Student: The target is a copG-family ribbon-helix-helix protein from Paraburkholderia. Its site combines a strand, whose backbone needs hydrogen-bond partners, with greasy helical surfaces bordered by charges. How can a 91-residue minibinder satisfy both?

Target: MSARKYPTPPASTPPPSARKNKVRIIVSIDPDLLAALDHVATRKGLSRAGTMSLACADLIDREHERR

Starting binder: PSEEEIAELLARLHSILAKIFEGGRATIDISEVLDIVRTLAKNKKKLSKANKELLRMFLMMFKAMKVKGSEEGKRKFREVIELLERIVESS

Modelled complex:
């Protein structure tokens, strides 16, 4: 009475060449910095990450002007 | 490596950083990040001024992070910062 026709996973493939020297870390951003970025992001209509990228670019431009 | 390959590496770094900042916290494969930065360092002569300015932005984003993990992971993260500083320092 086995009328089930579902594919046995025939390719329980061994993980393909798992020579991955992965080293995982947890990274986090200071909550106060995140809150400040969110405040600026809201004013500019940008994402949090976009706001940080903009801020870094502005800082770099100001450093070049001070040369 | 071609200019397009360099652009793809930069885009990958940017994507990783964007996810970290959008979430405020992430688990990342620091070995992947280090491999990318090592490749960029080996091809330093092919990096334009614009590429180096982008990497300077990435460096500042990495320096804003707090790291938890094994000693090996923390050491690799520090190496990423040190290599980026060397790439962008040459002016």
């Amino acid at each position: 009475m086995s009328a089930r026709k579902y594919p046995t996973p025939p390719a329980s493939t061994p993980p393909p060449s798992a020579r991955k020297n992965k080293v995982r870390i947890i990274v986090s951003i200071d909550p106060d910095l995140l809150a400040a970025l969110d405040h600026v992001a809201t004013r500019k209509g940008l994402s949090r990450a976009g706001t940080m990228s903009l801020a870094c670019a502005d800082l770099i431009d100001r450093e070049h002007e001070r040369r | 490596p071609s200019e397009e390959e360099i652009a793809e590496l930069l885009a990958r770094l940017h994507s990783i950083l964007a996810k970290i900042f959008e979430g405020g916290r992430a688990t990342i494969d620091i070995s992947e990040v280090l491999d990318i930065v090592r490749t960029l360092a080996k091809n330093k002569k092919k990096l334009s001024k614009a590429n180096k300015e982008l990497l300077r932005m990435f460096l500042m984003m990495f320096k804003a992070m707090k790291v938890k993990g094994s000693e090996e992971g923390k050491r690799k993260f520090r190496e990423v910062i040190e290599l980026l500083e060397r790439i962008v320092e040459s002016s």

Tutor: It starts by pairing its own strands with the target's strand and laying helices alongside. Every structure and binding outcome here is a computer prediction, not a measurement. Each design is compared with the parent, the best so far.

Student: Take E22W, G24L, R25F and S31M. Binder Glu22 hydrogen-bonds with target Arg48 and Ala49, Gly24 pairs with target Ile29, Arg25 rests on target Ile26 and Ser28, and Ser31 bonds to the target backbone at Asn21 and Val23. Would these swaps compromise the predicted hold?

Tutor: Yes, that is the prediction, and no reliable pose emerges. Added bulk may disrupt strand pairing, but no single swap can be blamed. The parent stays.

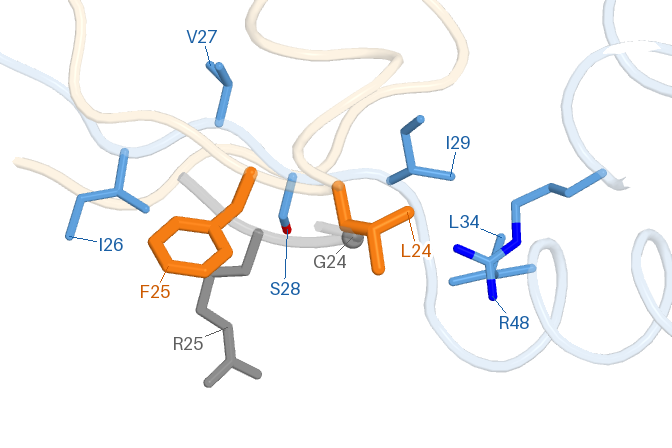
G24L and R25F near target Ile26, Val27, Ser28 and Ile29, with old side chains gray, new ones orange and target residues blue. These views use one predicted model apiece and draw its polar contacts as dashes; only those that persist from model to model count as bonds in the text.

Student: Binder Gly69, in a loop, has no lasting target contact. Tell me plainly whether G69L helps or harms.

Tutor: It harms predicted binding greatly, leaving no trustworthy pose. Contacts don't explain this; perhaps the loop needs glycine's flexibility or small size. We keep glycine.

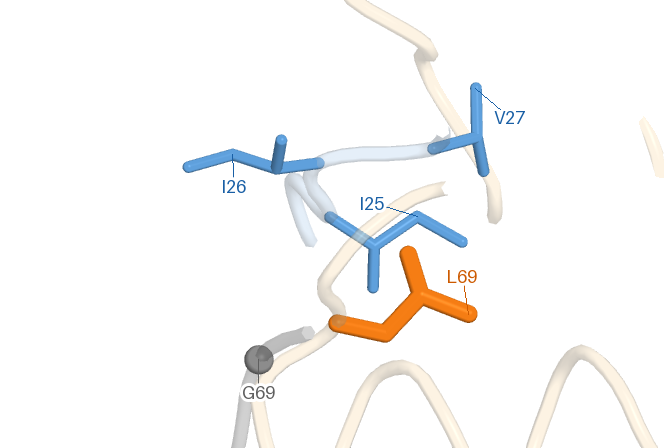
G69L, laid onto the parent's pose, near target Ile25, Ile26 and Val27.

Student: Predict the outcome of S31A, E53R, G73K and K76Q. Binder Ser31 makes those backbone bonds, Glu53 grazes target Ile60 and His64, Gly73 grazes target Val23 and Ile25, and Lys76 lies against that Val23.

Tutor: Complex formation is predicted to be strongly disfavoured, with no dependable pose. Lysine might not fit where glycine sat, though the cause is unresolved. All are dropped.

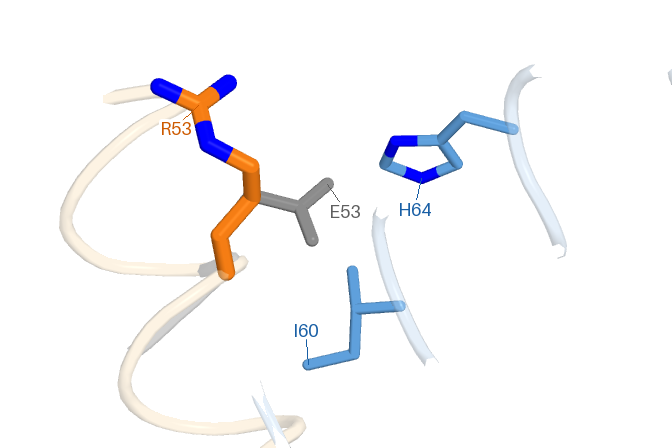
E53R, laid onto the parent's pose, near target Ile60 and His64.

Student: Is the target predicted to be bound less tightly after S31V, K49R, E53A and A64S? Binder Ser31 and Glu53 sit as before, Lys49 has no steady partner, and Ala64 brushes target Ser28, Ile29 and Leu33.

Tutor: No, it is predicted to be bound more tightly. Val31 packs against target Lys22 and Val23. Arg49 reaches target Glu63, though near the like-charged Arg66, and Ala53 meets target Leu59 and Glu63. Ser64 makes only light contact, while binder His14 gains target Ser53. Better packing and removing a negative charge near target Glu63 may both contribute. This becomes the parent.

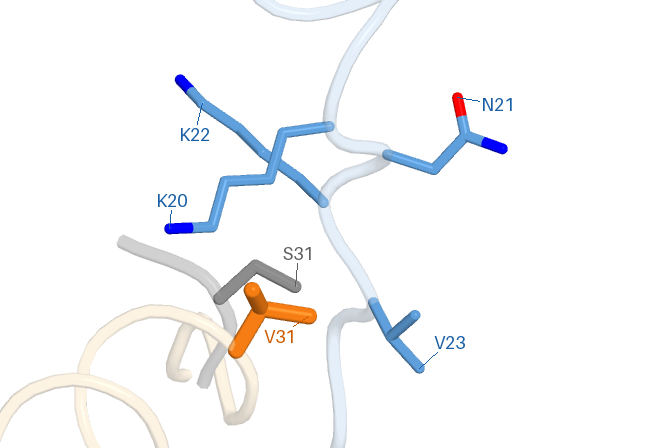
S31V beside target Lys20, Asn21, Lys22 and Val23.

Student: Would R25A, D29E, V31I and D35R be expected to loosen the hold? Binder Arg25 touches target Ile26 and Ser28, Asp29 and Val31 contact target Lys22 and Val23, and Asp35 forms a salt bridge with target Lys20.

Tutor: Yes, the modelled hold is looser. Glu29 gains a salt bridge to target Arg24 and Ile31 adds target Asn21, but Ala25 loses target Ile26 and Arg35 finds no partner. Giving up the attraction to target Lys20 may be part of the cost. The parent stands.

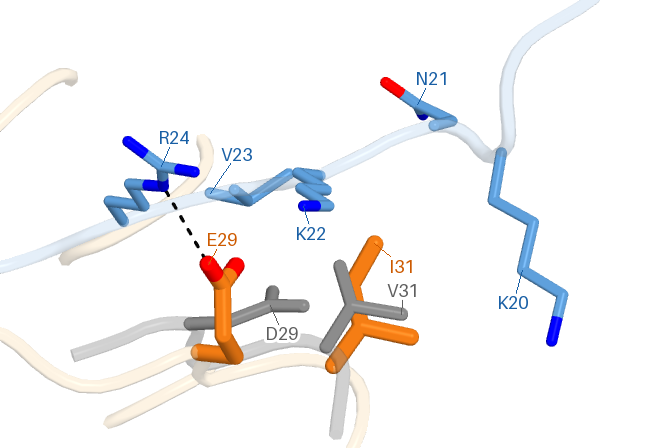
V31I and D29E along the target stretch from Lys20 to Arg24.

Student: Binder Phe21, in the first helix, packs against target Ile29, Leu33, Leu37 and Met52. Does F21V help or harm?

Tutor: It helps, in the model. Val21 touches target Ile29 and Arg48, and binder Met65 picks up target Ser28. I infer that this hydrophobic spot is cramped and a compact side chain lets the surroundings settle. Val21 is carried forward.

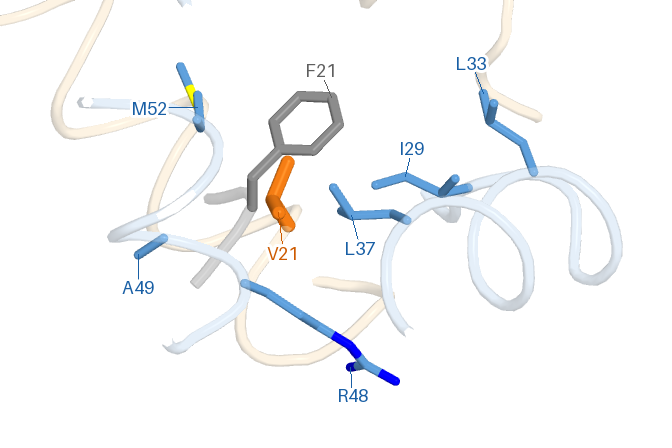
F21V among target Ile29, Leu33, Leu37, Arg48, Ala49 and Met52.

Student: Binder Ala50, in the third helix, rests against target Glu63. What do you predict for A50K?

Tutor: Complex formation is predicted to be disfavoured. Lys50 lies against target Ile60 and His64 instead of pairing with Glu63. A small residue may suit the closely spaced helices better, so alanine stays.

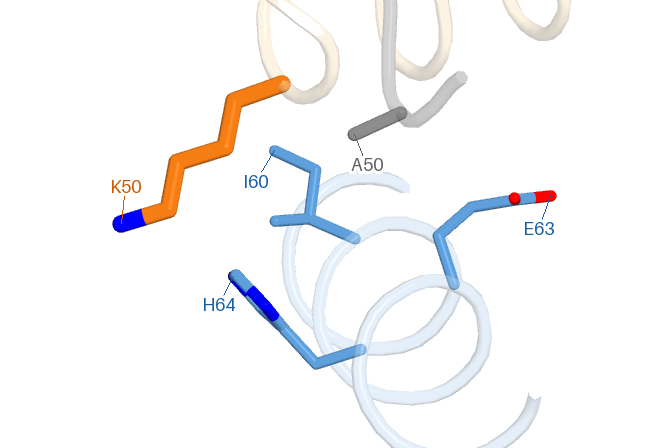
A50K near target Ile60, Glu63 and His64.

Student: Is predicted binding looser after R25N, A26F, R49K and L54F? Binder Arg25 touches target Ser28, Ala26 pairs with target Val27, and Leu54 meets target Cys56. Arg49 forms a salt bridge with target Glu63 and hydrogen-bonds to the backbone there and at Arg66.

Tutor: Yes, far looser, the prediction says. Asn25, Phe26 and Phe54 keep the old contacts, but Lys49 holds nothing steadily, and target Ser53 and Met52 lose binder His14 and Met61 respectively. Losing arginine's bonds could matter, as could crowding by the rings. Nothing is retained.

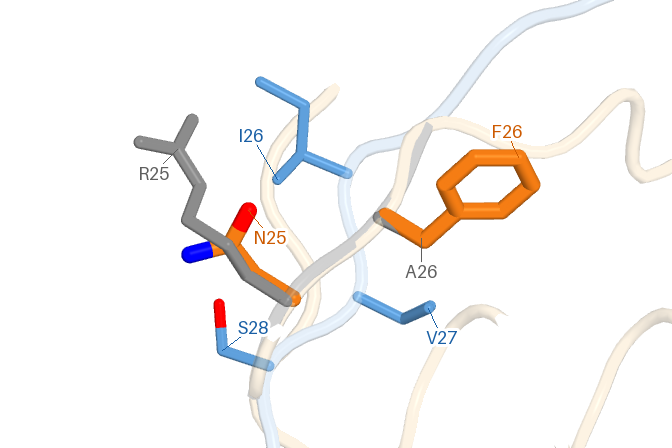
A26F and R25N beside target Ile26, Val27 and Ser28.

Student: Would E22L with A53R compromise the computed hold? Binder Glu22 bonds to target Arg48 and the backbone of Ala49, while Ala53 packs against target Leu59 and Glu63.

Tutor: Yes, severely, as modelled. Leu22 keeps the backbone bond to target Arg48 but loses Ala49. Arg53 merely skims target Ile60, and binder His14 leaves target Met52 and Ser53. Leucine lacks glutamate's hydrogen-bonding side chain, and arginine may be too long; either could be responsible. The parent remains.

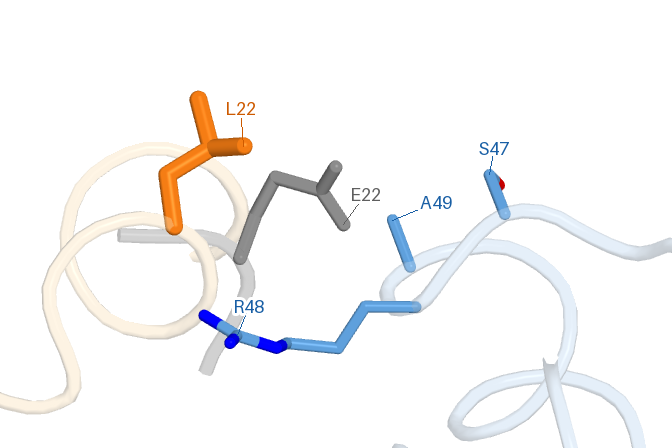
E22L near target Ser47, Arg48 and Ala49.

Student: Binder Phe58 lightly touches target Met52 and Cys56, and Lys68 pairs backbones with target Ile26. Plainly, do F58D and K68A help or harm?

Tutor: They harm predicted binding. Ala68 preserves the pairing, but Asp58 has no steady contact, and binder His14 again loses target Met52 and Ser53. A charge probably suits this greasy region poorly, although that swap isn't isolated. Both are discarded.

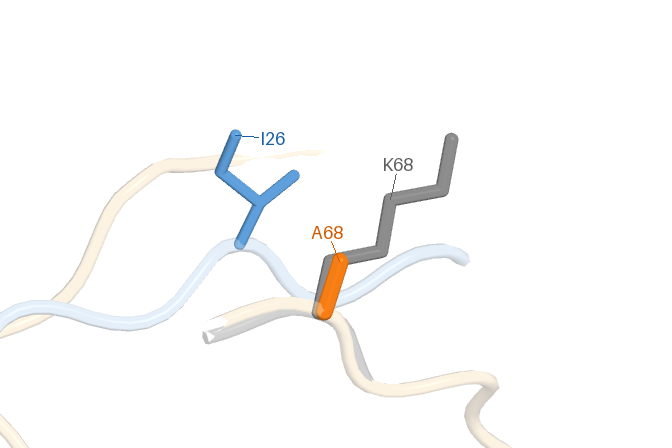
K68A beside target Ile26.

Student: Predict the effect of H14D, I20V, I28R and D29E. Binder His14 touches target Met52 and bonds to Ser53, and Ile20 packs on target Val27 and Ile29. Ile28 pairs with target Ile25 and leans on it and Val27, while Asp29 contacts target Lys22 and Val23.

Tutor: The complex is predicted to be heavily disfavoured, and its pose is uncertain. Placing charges against hydrophobic target residues is a plausible cause. We stay with the parent.

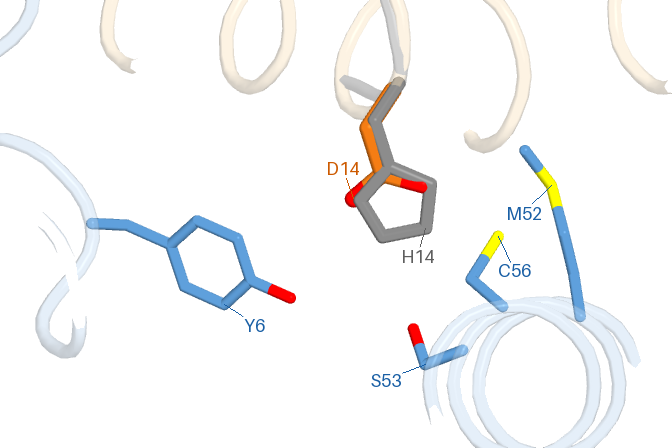
H14D, laid onto the parent's pose, near target Tyr6, Met52, Ser53 and Cys56.

Student: Is the target expected to be held less tightly after R49W and K68F? Binder Arg49 has its bonds to target Glu63 and Arg66, and Lys68 pairs with target Ile26.

Tutor: Yes, less tightly, by computation. Trp49 lies against target Ile60, Glu63 and His64, and Phe68 adds packing on target Ile26, while binder Ala53 loses target Leu59. The new packing may not repay the lost salt bridge and hydrogen bonds. Neither swap is kept.

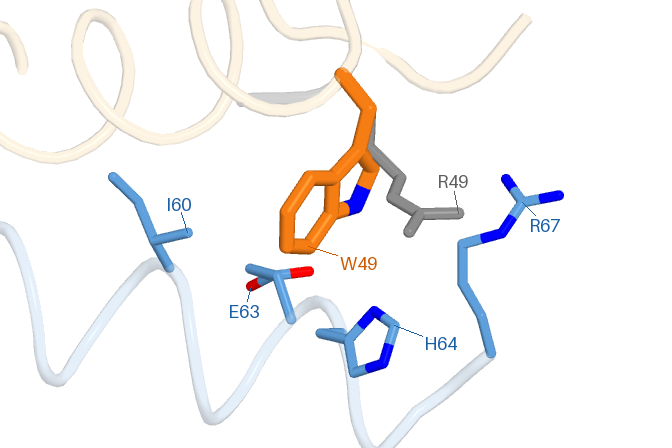
R49W near target Ile60, Glu63, His64 and Arg67, with the old binder laid onto the new pose.

Student: Binder Val21 contacts target Ile29 and Arg48, and Phe77, in the fourth helix, rests on target Ile25. Would V21Q and F77I weaken the modelled hold?

Tutor: Yes, and the predicted loss is large; no convincing pose appears. Glutamine puts a longer, polar group in a greasy spot, and isoleucine may leave a gap where the ring was. The parent is unchanged.

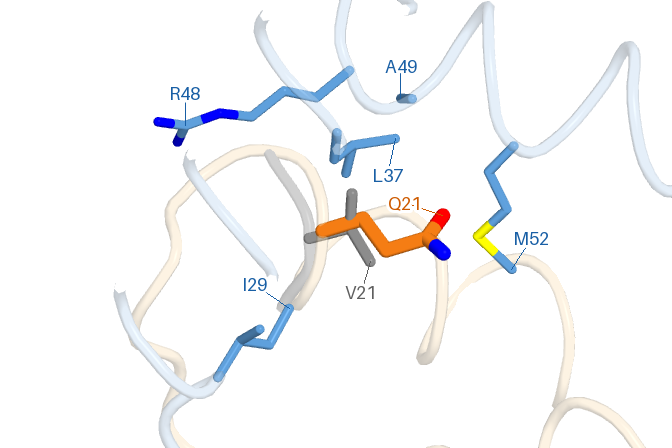
V21Q, laid onto the parent's pose, near target Ile29, Leu37, Arg48, Ala49 and Met52.

Student: Binder Met57, in the third helix, lies against target Cys56 and Leu59. Does M57L help or harm?

Tutor: It is predicted to help. Leu57 keeps only target Leu59, so added contacts aren't the explanation. Perhaps leucine, which is less flexible and sits well in helices, gives up less freedom on binding. This is the new parent.

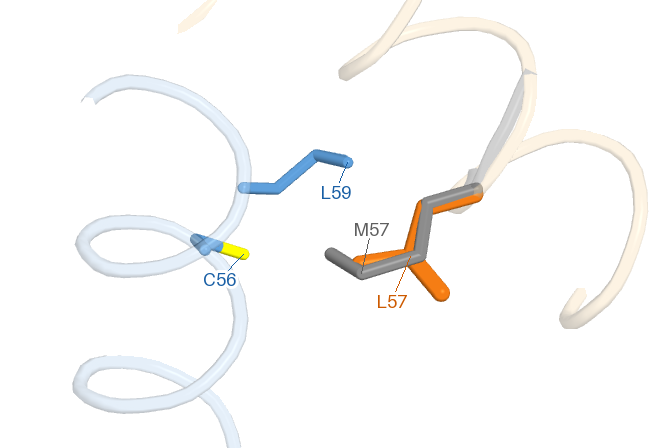
M57L beside target Cys56 and Leu59.

Student: In this parent, binder Val21 touches target Leu37 and Arg48. Predict the outcome of V21L.

Tutor: Complex formation is predicted to be sharply disfavoured. Leu21 reaches target Ile29, Leu37 and Met52 and makes a backbone bond to Arg48. However, binder His14 and Glu22 lose their hydrogen bonds to target Ser53 and Ala49. Like phenylalanine, leucine seems too large here, perhaps nudging the helix out of place. Valine stays.

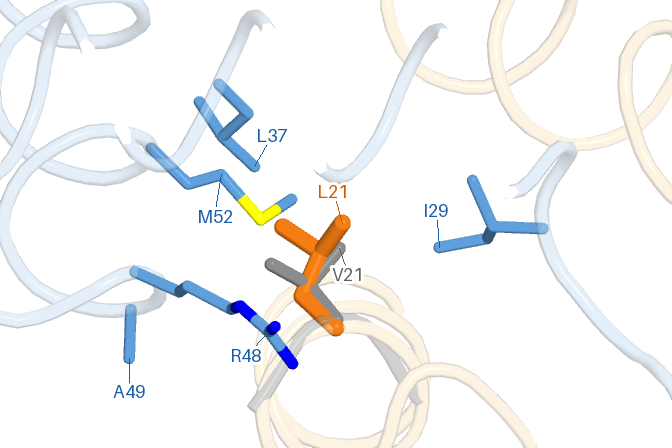
V21L among target Ile29, Leu37, Arg48, Ala49 and Met52.

Student: Binder Ile20 packs against target Val27 and Ile29, and Met61 against target Met52. Will predicted binding be less tight after I20A and M61I?

Tutor: No, it is expected to be tighter. Ala20 only brushes its old partners, and Ile61 keeps target Met52. Binder Glu22 gains packing on target Ala49 and a bond to the backbone of Arg48, though binder Asp29 loses its bond to target Val23. Trimming may seat the first helix better, but the two swaps can't be separated. Both are kept.

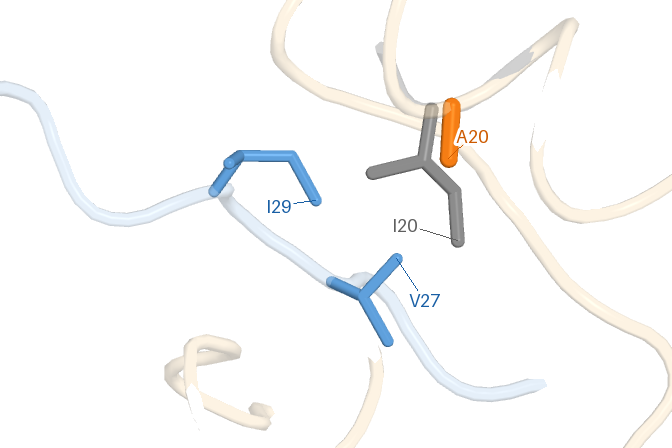
I20A beside target Val27 and Ile29.

Student: Which design is best overall?

Tutor: That one, carrying I20A, F21V, S31V, K49R, E53A, M57L, M61I and A64S. Its interface is confidently modelled, and its predicted binding is far better than at the start.

Final binder: PSEEEIAELLARLHSILAKAVEGGRATIDIVEVLDIVRTLAKNKKKLSRANKALLRLFLMIFKSMKVKGSEEGKRKFREVIELLERIVESS

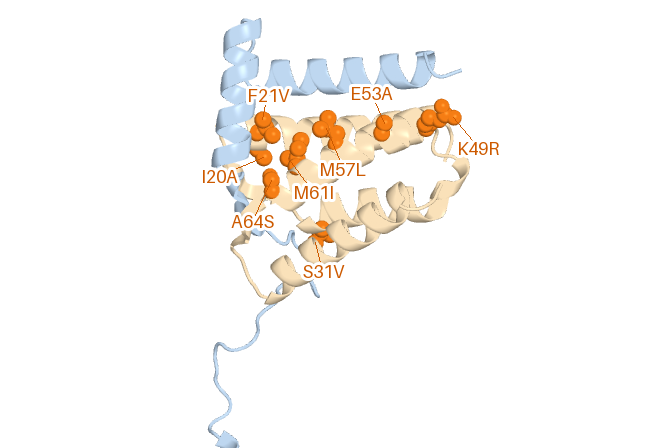
The whole final complex, with the target pale blue, the binder pale orange and side chains that differ from the start as orange spheres.

Student: So what does this target want?

Tutor: The predictions favour backbone pairing on both edges of its strand, through binder Gly24, Ala26, Ile28 and Ile30 on one side and Ser64, Lys66 and Lys68 on the other. Hydrophobic binder residues, including Ile28, Met65, Val67 and Phe77, cover target Ile25, Val27 and Ile29, while Leu17, Phe58 and Ile61 meet target Met52.

Single swaps give the clearest preferences in the binder: compact valine at 21, leucine over methionine at 57, alanine over lysine at 50, and glycine over leucine at 69. Grouped swaps suggest small residues at 20 and 53, arginine at 49 for target Glu63, and keeping the hydrogen bonds of His14 and Glu22. The predictions argue against extra bulk in tight places and, more tentatively, against charges on greasy surfaces or trading polar bonds for aromatic packing.